Researcher: The target is arsenate reductase from a Planctomycetota bacterium, and the binder is an antibody Fv.

Target: MSAVKLYVKSGCATSKKAVAYLEKKQIEFEPVDIMSSPPAKKLLEKAVDATDPKGAFNKRSKGYKEQDIANAEFKTKKEVVDLLRANPDMIRRPLLARGEKAILGFDEADYATFLR

Starting design: VH: EVQLQESGPSLVKPSQTLSLTCSVTGDSVTSYSWSWIRKFPGNKLEYMGYIWSDGNIYYHPSLKSRISITRDTSKNQYYLQLNSVTTEDTATYYCASRNGYVWGAGTTVTVSS VL: DIVLTQSPATLSVTPGDSVSLSCRASQSVVDFFHWYQQKSHESPRLLIKYVDMRESGIPSRFSGSGSGTDFTLSINSVETEDFGMYFCQQSFNNPRTFGGGTKLEIK

This is the structural model for those sequences.
């Protein structure tokens, strides 16, 4: 059974909610600092929704505003993934991963489905 | 309610192997990780290593040449072996669930001639 | 290894005082940071996990705060049962490490 990984950033309220959920369900996980160890390209590709690629961005990040992501056009998932890996603070957090599957953000129903 | 109890010798001679058992009740040794932690004289705590639910093991780098952690799921126990002990291994040894959610009572081991 | 430095080493107080115990990490532990209490002749007891999540059964006078590298355990109105050792611990990187402890003692 593949280890559960949670990609997090210090002080992130949504990441705290995810940790609280995992603790309540007694699901052990490996923490990963999303800033120093961003998710692998293939993992991010699984997490990014091609029909709403901007949904993968942290809208509160400085980079989101500086690069005007709200008005950006993305032709491929690869463009989004490469940008997010180069700018980890722009990744919507947390990222929950198991094996080659991943989801972004925290939602209890999504976590329950993902973790079975 | 999870409970843990260490058992084993209280005195071990230098160069021998220290062997300890942790008996677990209230949950399975396969449910999550299980740890060995020791407290030296002077209140220094060292996280020696742990075994994950899937059987994967982590050892503290300074110990990995002489430490072994194993488990027996049928007895709901897990074990510590520490080879080639010296007086510097004198400590109170604790087993603990996960990162330290629940601790055993501890067992004091003295390494002396 | 991530080094955790606790201060002060000893804190002498009268019951009813409010106190703060400090722990500083040599590098960020991304809030994978915990507090333990150990009274004389007892094993350690988890007080607070993940900076500020009080463990079940721990009195509300205990609270944690901080982020990244600087963390604080606060005890509002110390009670006689609170005297003992307090250890911080990080579980972000292996080896997982503990601070050297703060002794909370009666004045």
């Amino acid at each position: 059974m593949s280890a559960v990984k949670l990609y997090v950033k210090s002080g992130c309220a949504t990441s705290k909610k995810a940790v609280a959920y995992l603790e309540k369900k007694q699901i052990e996980f490996e923490p990963v600092d999303i800033m120093s160890s961003p998710p692998a390209k293939k993992l991010l590709e699984k997490a990014v929704d091609a029909t709403d690629p901007k949904g993968a961005f942290n809208k509160r990040s400085k980079g989101y505003k500086e690069q005007d992501i709200a008005n950006a056009e993305f032709k491929t998932k690869k463009e989004v993934v490469d940008l997010l890996r180069a700018n980890p603070d722009m990744i919507r957090r947390p990222l929950l991963a198991r094996g080659e599957k991943a989801i972004l953000g925290f939602d209890e129903a999504d976590y329950a489905t993902f973790l079975r | 309610e999870v409970q843990l109890q260490e058992s084993g010798p209280s005195l071990v001679k230098p160069s021998q192997t220290l062997s300890l058992t942790c008996s677990v009740t209230g949950d399975s040794v396969t449910s999550y990780s299980w740890s060995w932690i020791r407290k030296f004289p002077g209140n220094k705590l060292e996280y020696m290593g742990y075994i994950w639910s899937d059987g994967n093991i982590y050892y503290h780098p300074s110990l990995k040449s002489r430490i072994s952690i194993t488990r027996d799921t049928s007895k709901n126990q897990y074990y510590l072996q520490l080879n080639s002990v010296t007086t510097e291994d004198t400590a109170t040894y604790y087993c603990a669930s996960r990162n330290g959610y629940v601790w055993g009572a501890g067992t004091t081991v003295t390494v002396s001639s | 290894d991530i080094v955790l430095t606790q201060s002060p080493a000893t804190l002498s107080v009268t019951p009813g005082d409010s106190v703060s115990l400090s722990c500083r990490a040599s590098q960020s532990v991304v809030d994978f940071f915990h507090w333990y209490q150990q009274k004389s002749h007892e094993s350690p007891r988890l007080l607070i996990k993940y900076v500020d999540m009080r463990e079940s059964g721990i009195p509300s006078r205990f609270s944690g705060s901080g982020s990244g590298t600087d963390f604080t355990l606060s005890i509002n109105s110390v009670e006689t049962e609170d005297f003992g050792m307090y250890f911080c611990q990080q579980s972000f990187n292996n080896p997982r490490t503990f601070g050297g402890g703060t002794k909370l003692e009666i004045k």

How does it sit?

Modeller: Every structure and outcome here is computed rather than measured. Numbering runs sequentially along each chain; antibody residues are marked heavy or light, and the rest are the target's.

Light V30 and light D31 meet the loop around S10. Light F32 rests against V8, F29 and P31, and light F92 covers P31 to D33. Along the target's helix, light Y50 lies over V19 and hydrogen-bonds to E23, light M53 touches A20, and light D52 and light K49 form salt bridges with K16 and E23 respectively. Heavy Y101 also bonds to E23, while heavy Y32, heavy S33 and heavy W52 surround E28.

Researcher: Does heavy W52F + light D31Y hold the target more tightly?

Modeller: Seemingly not; its predicted grip loosens. The smaller ring in CDR-H2 loses E28. The tyrosine in CDR-L1 trades the aspartate's hydrogen bonds to S10 and G11 for backbone bonds to S15 and K16. Either change could be responsible.

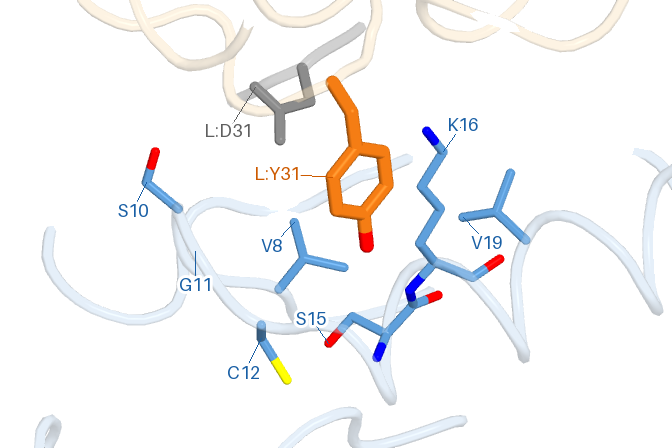
Light D31Y near S10, S15 and K16, with the old side chain gray, the new one orange and target residues blue. Here and below, any dashes link polar atoms that lie close in one sampled model; the text counts only contacts that most of the models share.

Researcher: Is heavy S33D + light D52G better, worse or a tie?

Modeller: Far worse, by prediction, with no reliable placement on the target. Plausibly, the aspartate repels E28, which the serine bonded to, while glycine gives up the K16 salt bridge.

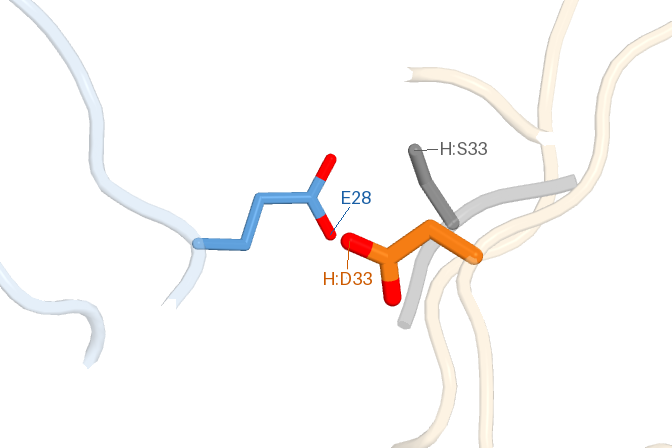
Heavy S33D beside E28, with the variant laid onto the earlier pose.

Researcher: If we make light D31Y alone, do we lose affinity?

Modeller: No, predicted affinity holds about level, and the working design stays. The ring leaves S10 and G11 to lie against S15, K16 and V19, apparently an even trade. That points toward heavy W52F, or the pairing, as the first round's problem.

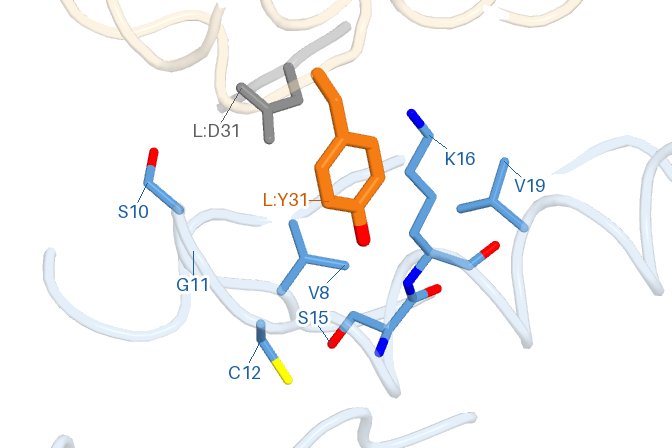
Light D31Y with S10, G11, S15, K16 and V19.

Researcher: Is heavy Y32G + heavy S33A favourable for binding?

Modeller: Roughly neutral in the prediction, so it isn't kept. Both CDR-H1 positions give up E28 and only graze Q26, while heavy W52 gains I27 and a hydrogen bond to E28. The serine's bonds seem replaceable.

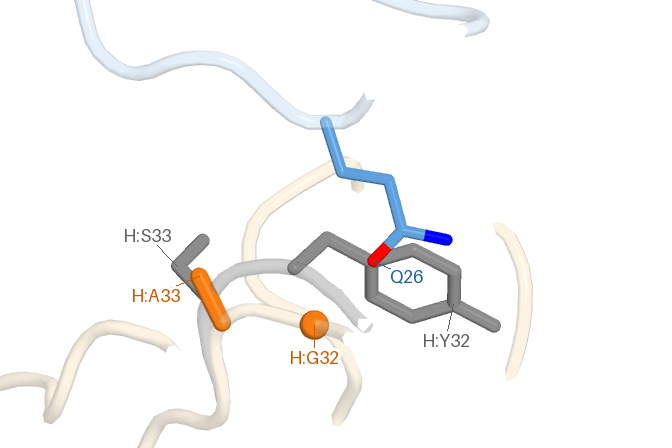
Heavy Y32G + heavy S33A near Q26, with the old binder laid onto the new pose.

Researcher: Does heavy W52F + light N94L tighten the hold?

Modeller: Seemingly not; the modelled hold weakens. The phenylalanine hardly reaches E28, and light position 94 in CDR-L3 makes no lasting contact before or after. Heavy R98 gains a salt bridge with E28, but heavy Y101 loses E23.

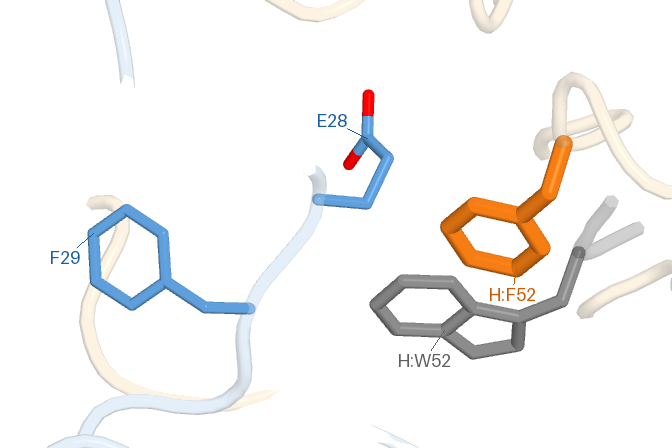
Heavy W52F beside E28 and F29.

Researcher: How would you tag light D31K?

Modeller: Far worse, as predicted, with no dependable pose. The aspartate accepted hydrogen bonds from the S10 loop, which a lysine side chain cannot do. Since uncharged tyrosine is tolerated, I suspect the positive charge near K16.

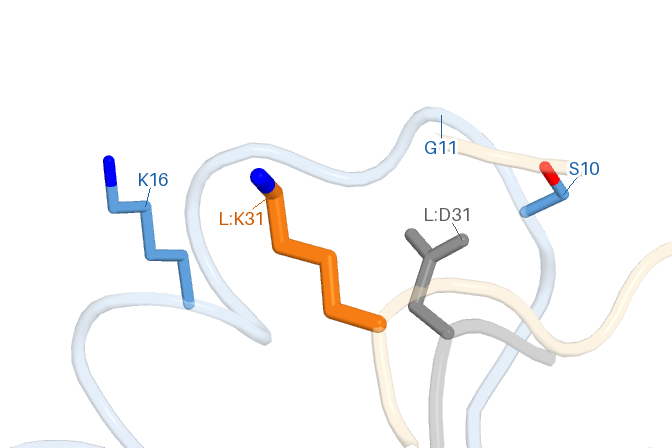
Light D31K with S10, G11 and K16.

Researcher: Does light D31E + light Y50W cost affinity?

Modeller: Yes, predicted affinity falls. Glutamate keeps the charge but leaves S10 and G11 for K16, perhaps because it is too long for the old bonds. Tryptophan in CDR-L2 retains the tyrosine's contacts with V19, E23 and F29, though that doesn't clear it of blame.

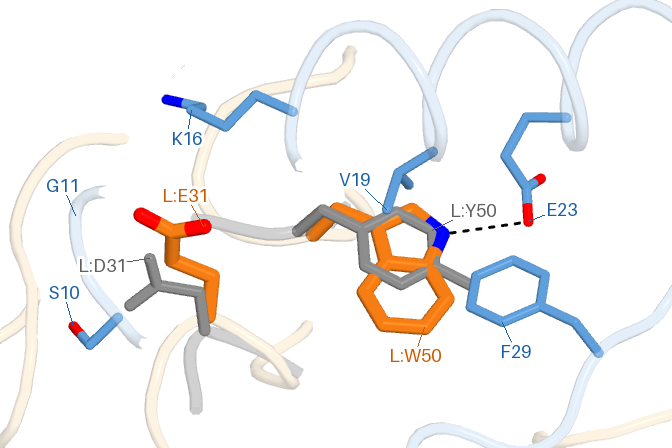
Light D31E + light Y50W with S10, K16, V19, E23 and F29.

Researcher: Would heavy Y32K + heavy Y101K be favourable?

Modeller: No, it is predicted to be unfavourable. Heavy K32 exchanges contact with E28 for a hydrogen bond to Q26, and heavy K101 in CDR-H3 turns a hydrogen bond to E23 into a salt bridge. Exposed charge pairs may not repay the loss of aromatic packing.

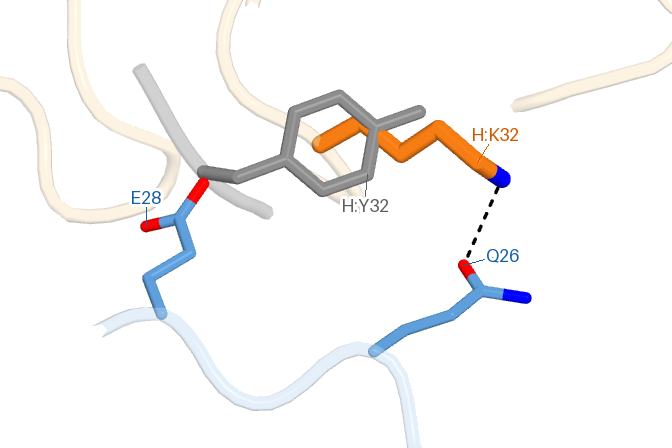
Heavy Y32K near Q26 and E28.

Researcher: Does heavy S33T grip more tightly?

Modeller: Seemingly not; the computed grip loosens greatly. Threonine keeps the side-chain bond to E28 but loses the backbone one. Alanine also lost that bond without an overall penalty in its pair, so crowding by the extra methyl seems the likelier explanation.

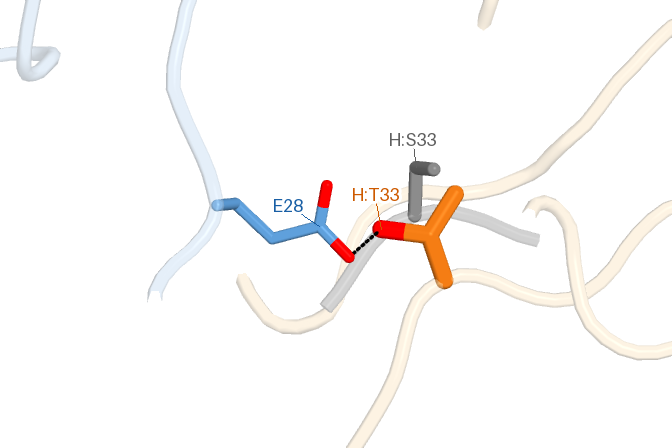
Heavy S33T beside E28.

Researcher: Better, worse or tie for heavy Y101W + light F32L?

Modeller: Far worse, according to the prediction. Tryptophan loses E23 and merely brushes Q26. Leucine keeps P31 but no longer reaches V8 or F29. Both chains lose contacts, so I can't divide the blame.

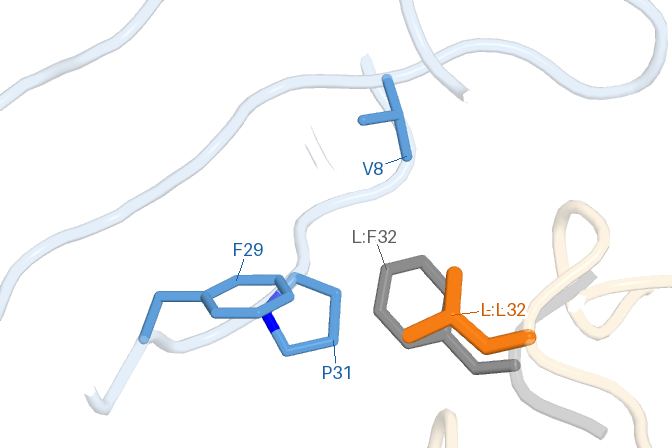
Light F32L with V8, F29 and P31.

Researcher: Do we lose affinity with heavy W52F + heavy S53V?

Modeller: No, we gain it in the prediction, and this becomes the working design. Phenylalanine stays against E28, and valine lightly touches Q26 where serine had no steady partner. Heavy R98 pairs with E28 and light F32 gains V19, while heavy Y101 releases E23. Similar shifts accompanied the loss with heavy W52F + light N94L, so contacts explain little. The valine may matter, but it isn't tested alone.

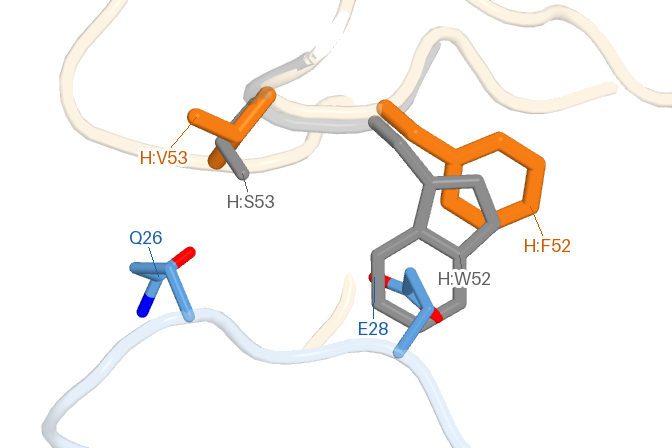
Heavy W52F + heavy S53V near Q26 and E28, with the old binder laid onto the new pose.

Researcher: Is light F32L favourable by itself?

Modeller: No, the prediction is unfavourable. Phenylalanine spans V8, V19, F29 and P31, whereas leucine reaches only P31. This hydrophobic patch appears to need the broad ring, with greasiness alone being insufficient.

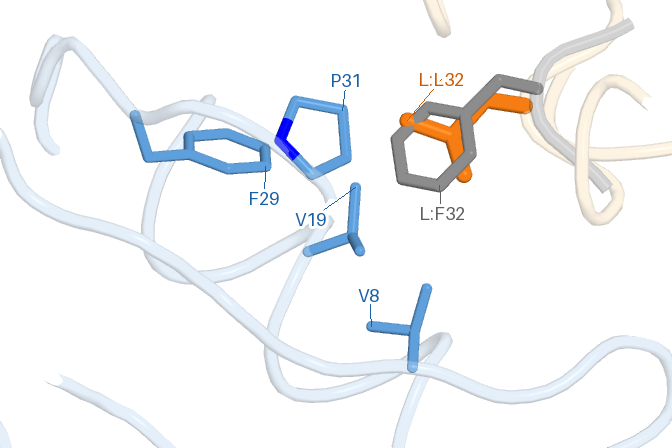
Light F32L with V8, V19, F29 and P31.

Researcher: Does light D31Y strengthen the hold of this working design?

Modeller: Seemingly yes; predicted binding improves, and we carry it forward. Tyrosine leaves S10 and G11 to rest against K16, and the pose shifts. Heavy F52 gains A3 and F29, and heavy S33 regains its backbone bond to E28, while heavy R98 loses its salt bridge. This change was neutral earlier, so its value apparently depends on the altered CDR-H2.

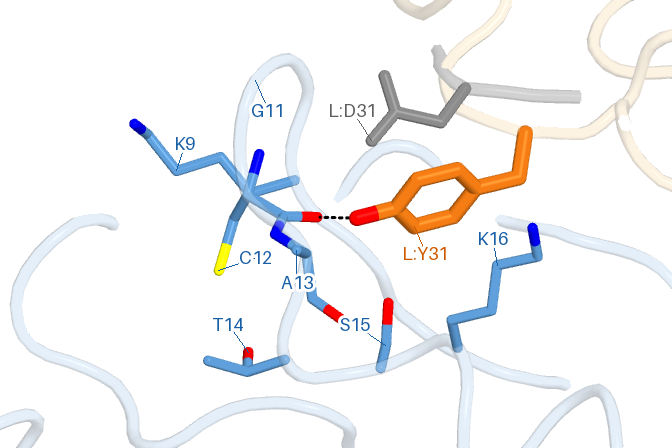
Light D31Y with G11, S15 and K16.

Researcher: What tag does light M53Q get?

Modeller: Far worse, as modelled. Methionine in CDR-L2 lies against K16 and A20, whereas glutamine only skims A20 and E23. Light Y50 also loses its backbone bond to K16. The polar amide may give up nonpolar packing without finding a partner.

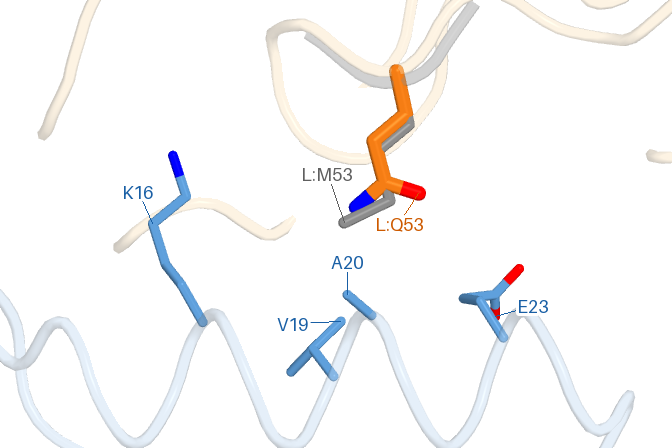
Light M53Q with K16, A20 and E23.

Researcher: With heavy Y32G + light M53E, does affinity drop?

Modeller: No, predicted affinity is about unchanged, so the working design stands. Glutamate loses A20 but forms a salt bridge with K16, which may supply the compensation glutamine lacked. Glycine replaces a faint E28 contact with a faint Q26 one. The pose moves too, blurring each contribution.

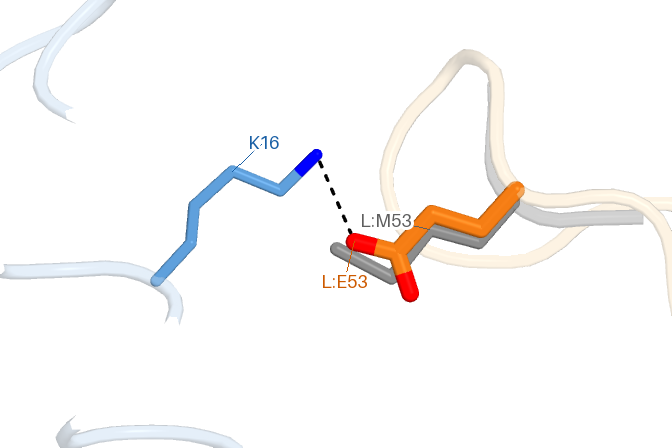
Light M53E beside K16, with the old binder laid onto the new pose.

Researcher: Is heavy Y32G + heavy R98Y a favourable pair?

Modeller: Yes, it is predicted to be favourable and becomes the working design. Glycine again just grazes Q26, and the CDR-H3 tyrosine has no lasting contact where arginine touched E28. The benefit looks indirect: the pose shifts, heavy S31 bonds to Q26 through backbone, and heavy Y50 engages E28 as heavy S33 lets go. Neither change can take the credit alone.

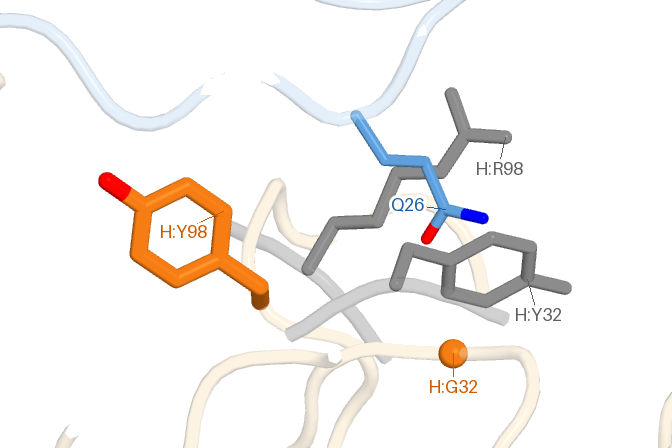
Heavy Y32G + heavy R98Y near Q26, with the old binder laid onto the new pose.

Researcher: Does heavy S33M + light F92Y hold on more tightly?

Modeller: Seemingly not; predicted binding is far poorer, and no trustworthy pose emerges. The serine only brushed Q26, and the phenylalanine covered P31 and V32. Methionine could crowd its site, as threonine seemed to, or the added hydroxyl could disturb that nonpolar contact.

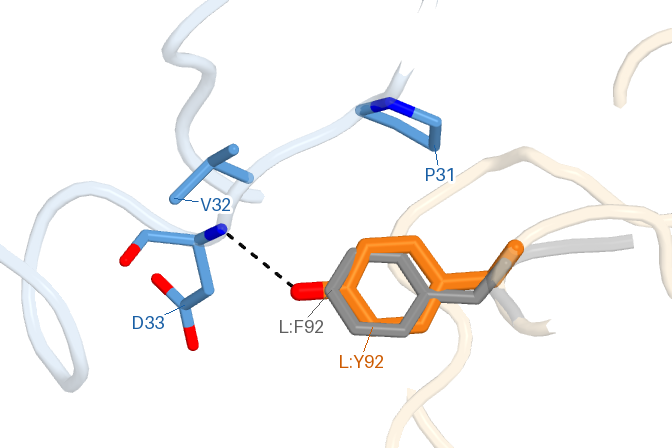
Light F92Y with P31, V32 and D33.

Researcher: Is light Y50F better, worse or tied?

Modeller: Worse, by prediction. The ring still lies against V19 and E23, and the backbone bond to K16 survives. The hydrogen bond to E23 disappears with the hydroxyl, which suggests that this bond matters.

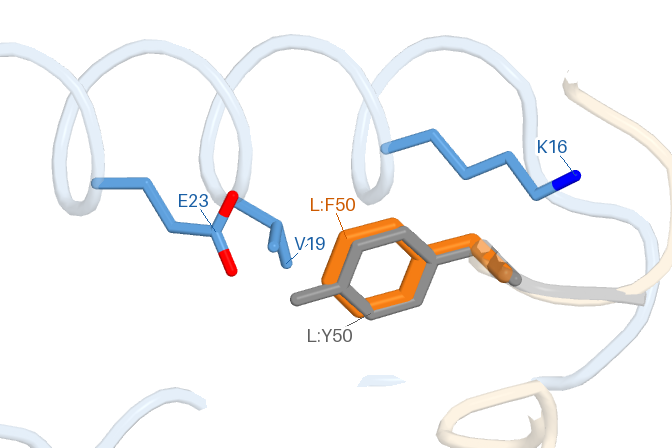
Light Y50F with K16, V19 and E23.

Researcher: Which design comes out best overall?

Modeller: The one carrying heavy Y32G + heavy W52F + heavy S53V + heavy R98Y + light D31Y. It is predicted to bind far better than the start, with a confidently modelled interface.

Final design: VH: EVQLQESGPSLVKPSQTLSLTCSVTGDSVTSGSWSWIRKFPGNKLEYMGYIFVDGNIYYHPSLKSRISITRDTSKNQYYLQLNSVTTEDTATYYCASYNGYVWGAGTTVTVSS VL: DIVLTQSPATLSVTPGDSVSLSCRASQSVVYFFHWYQQKSHESPRLLIKYVDMRESGIPSRFSGSGSGTDFTLSINSVETEDFGMYFCQQSFNNPRTFGGGTKLEIK

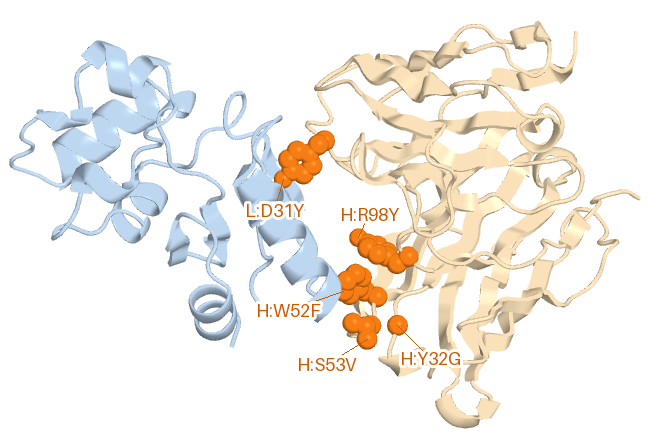
The final complex, with the target pale blue, the binder pale orange and side chains that differ from the start as orange spheres.

Researcher: What does this target want from a binder?

Modeller: The predictions favor aromatic rings across its hydrophobic face: light F32 over V19, F29 and P31, and light Y31, with this heavy chain, along S15, K16 and V19. Light Y50 does best with its hydroxyl available to E23. Light V30 covers V8 to S10, light F92 covers P31 and V32, and light D52 pairs with K16. Light position 53 favors methionine, with glutamate tolerated in one pairing.

Around Q26 to E28, they favor packing from heavy F52 and heavy V53, with hydrogen bonds to E28 from heavy Y50 and heavy N56. Heavy G32 and heavy Y98 seem to help indirectly, as a pair. Heavy D54 remains near the like-charged E28, an untested possible liability.

They argue against anything larger than serine at heavy 33, lysine at light 31, leucine at light 32, phenylalanine at light 50 and glutamine at light 53. They also favor judging changes in context, since the same side chain can fare differently once the rest of the interface changes.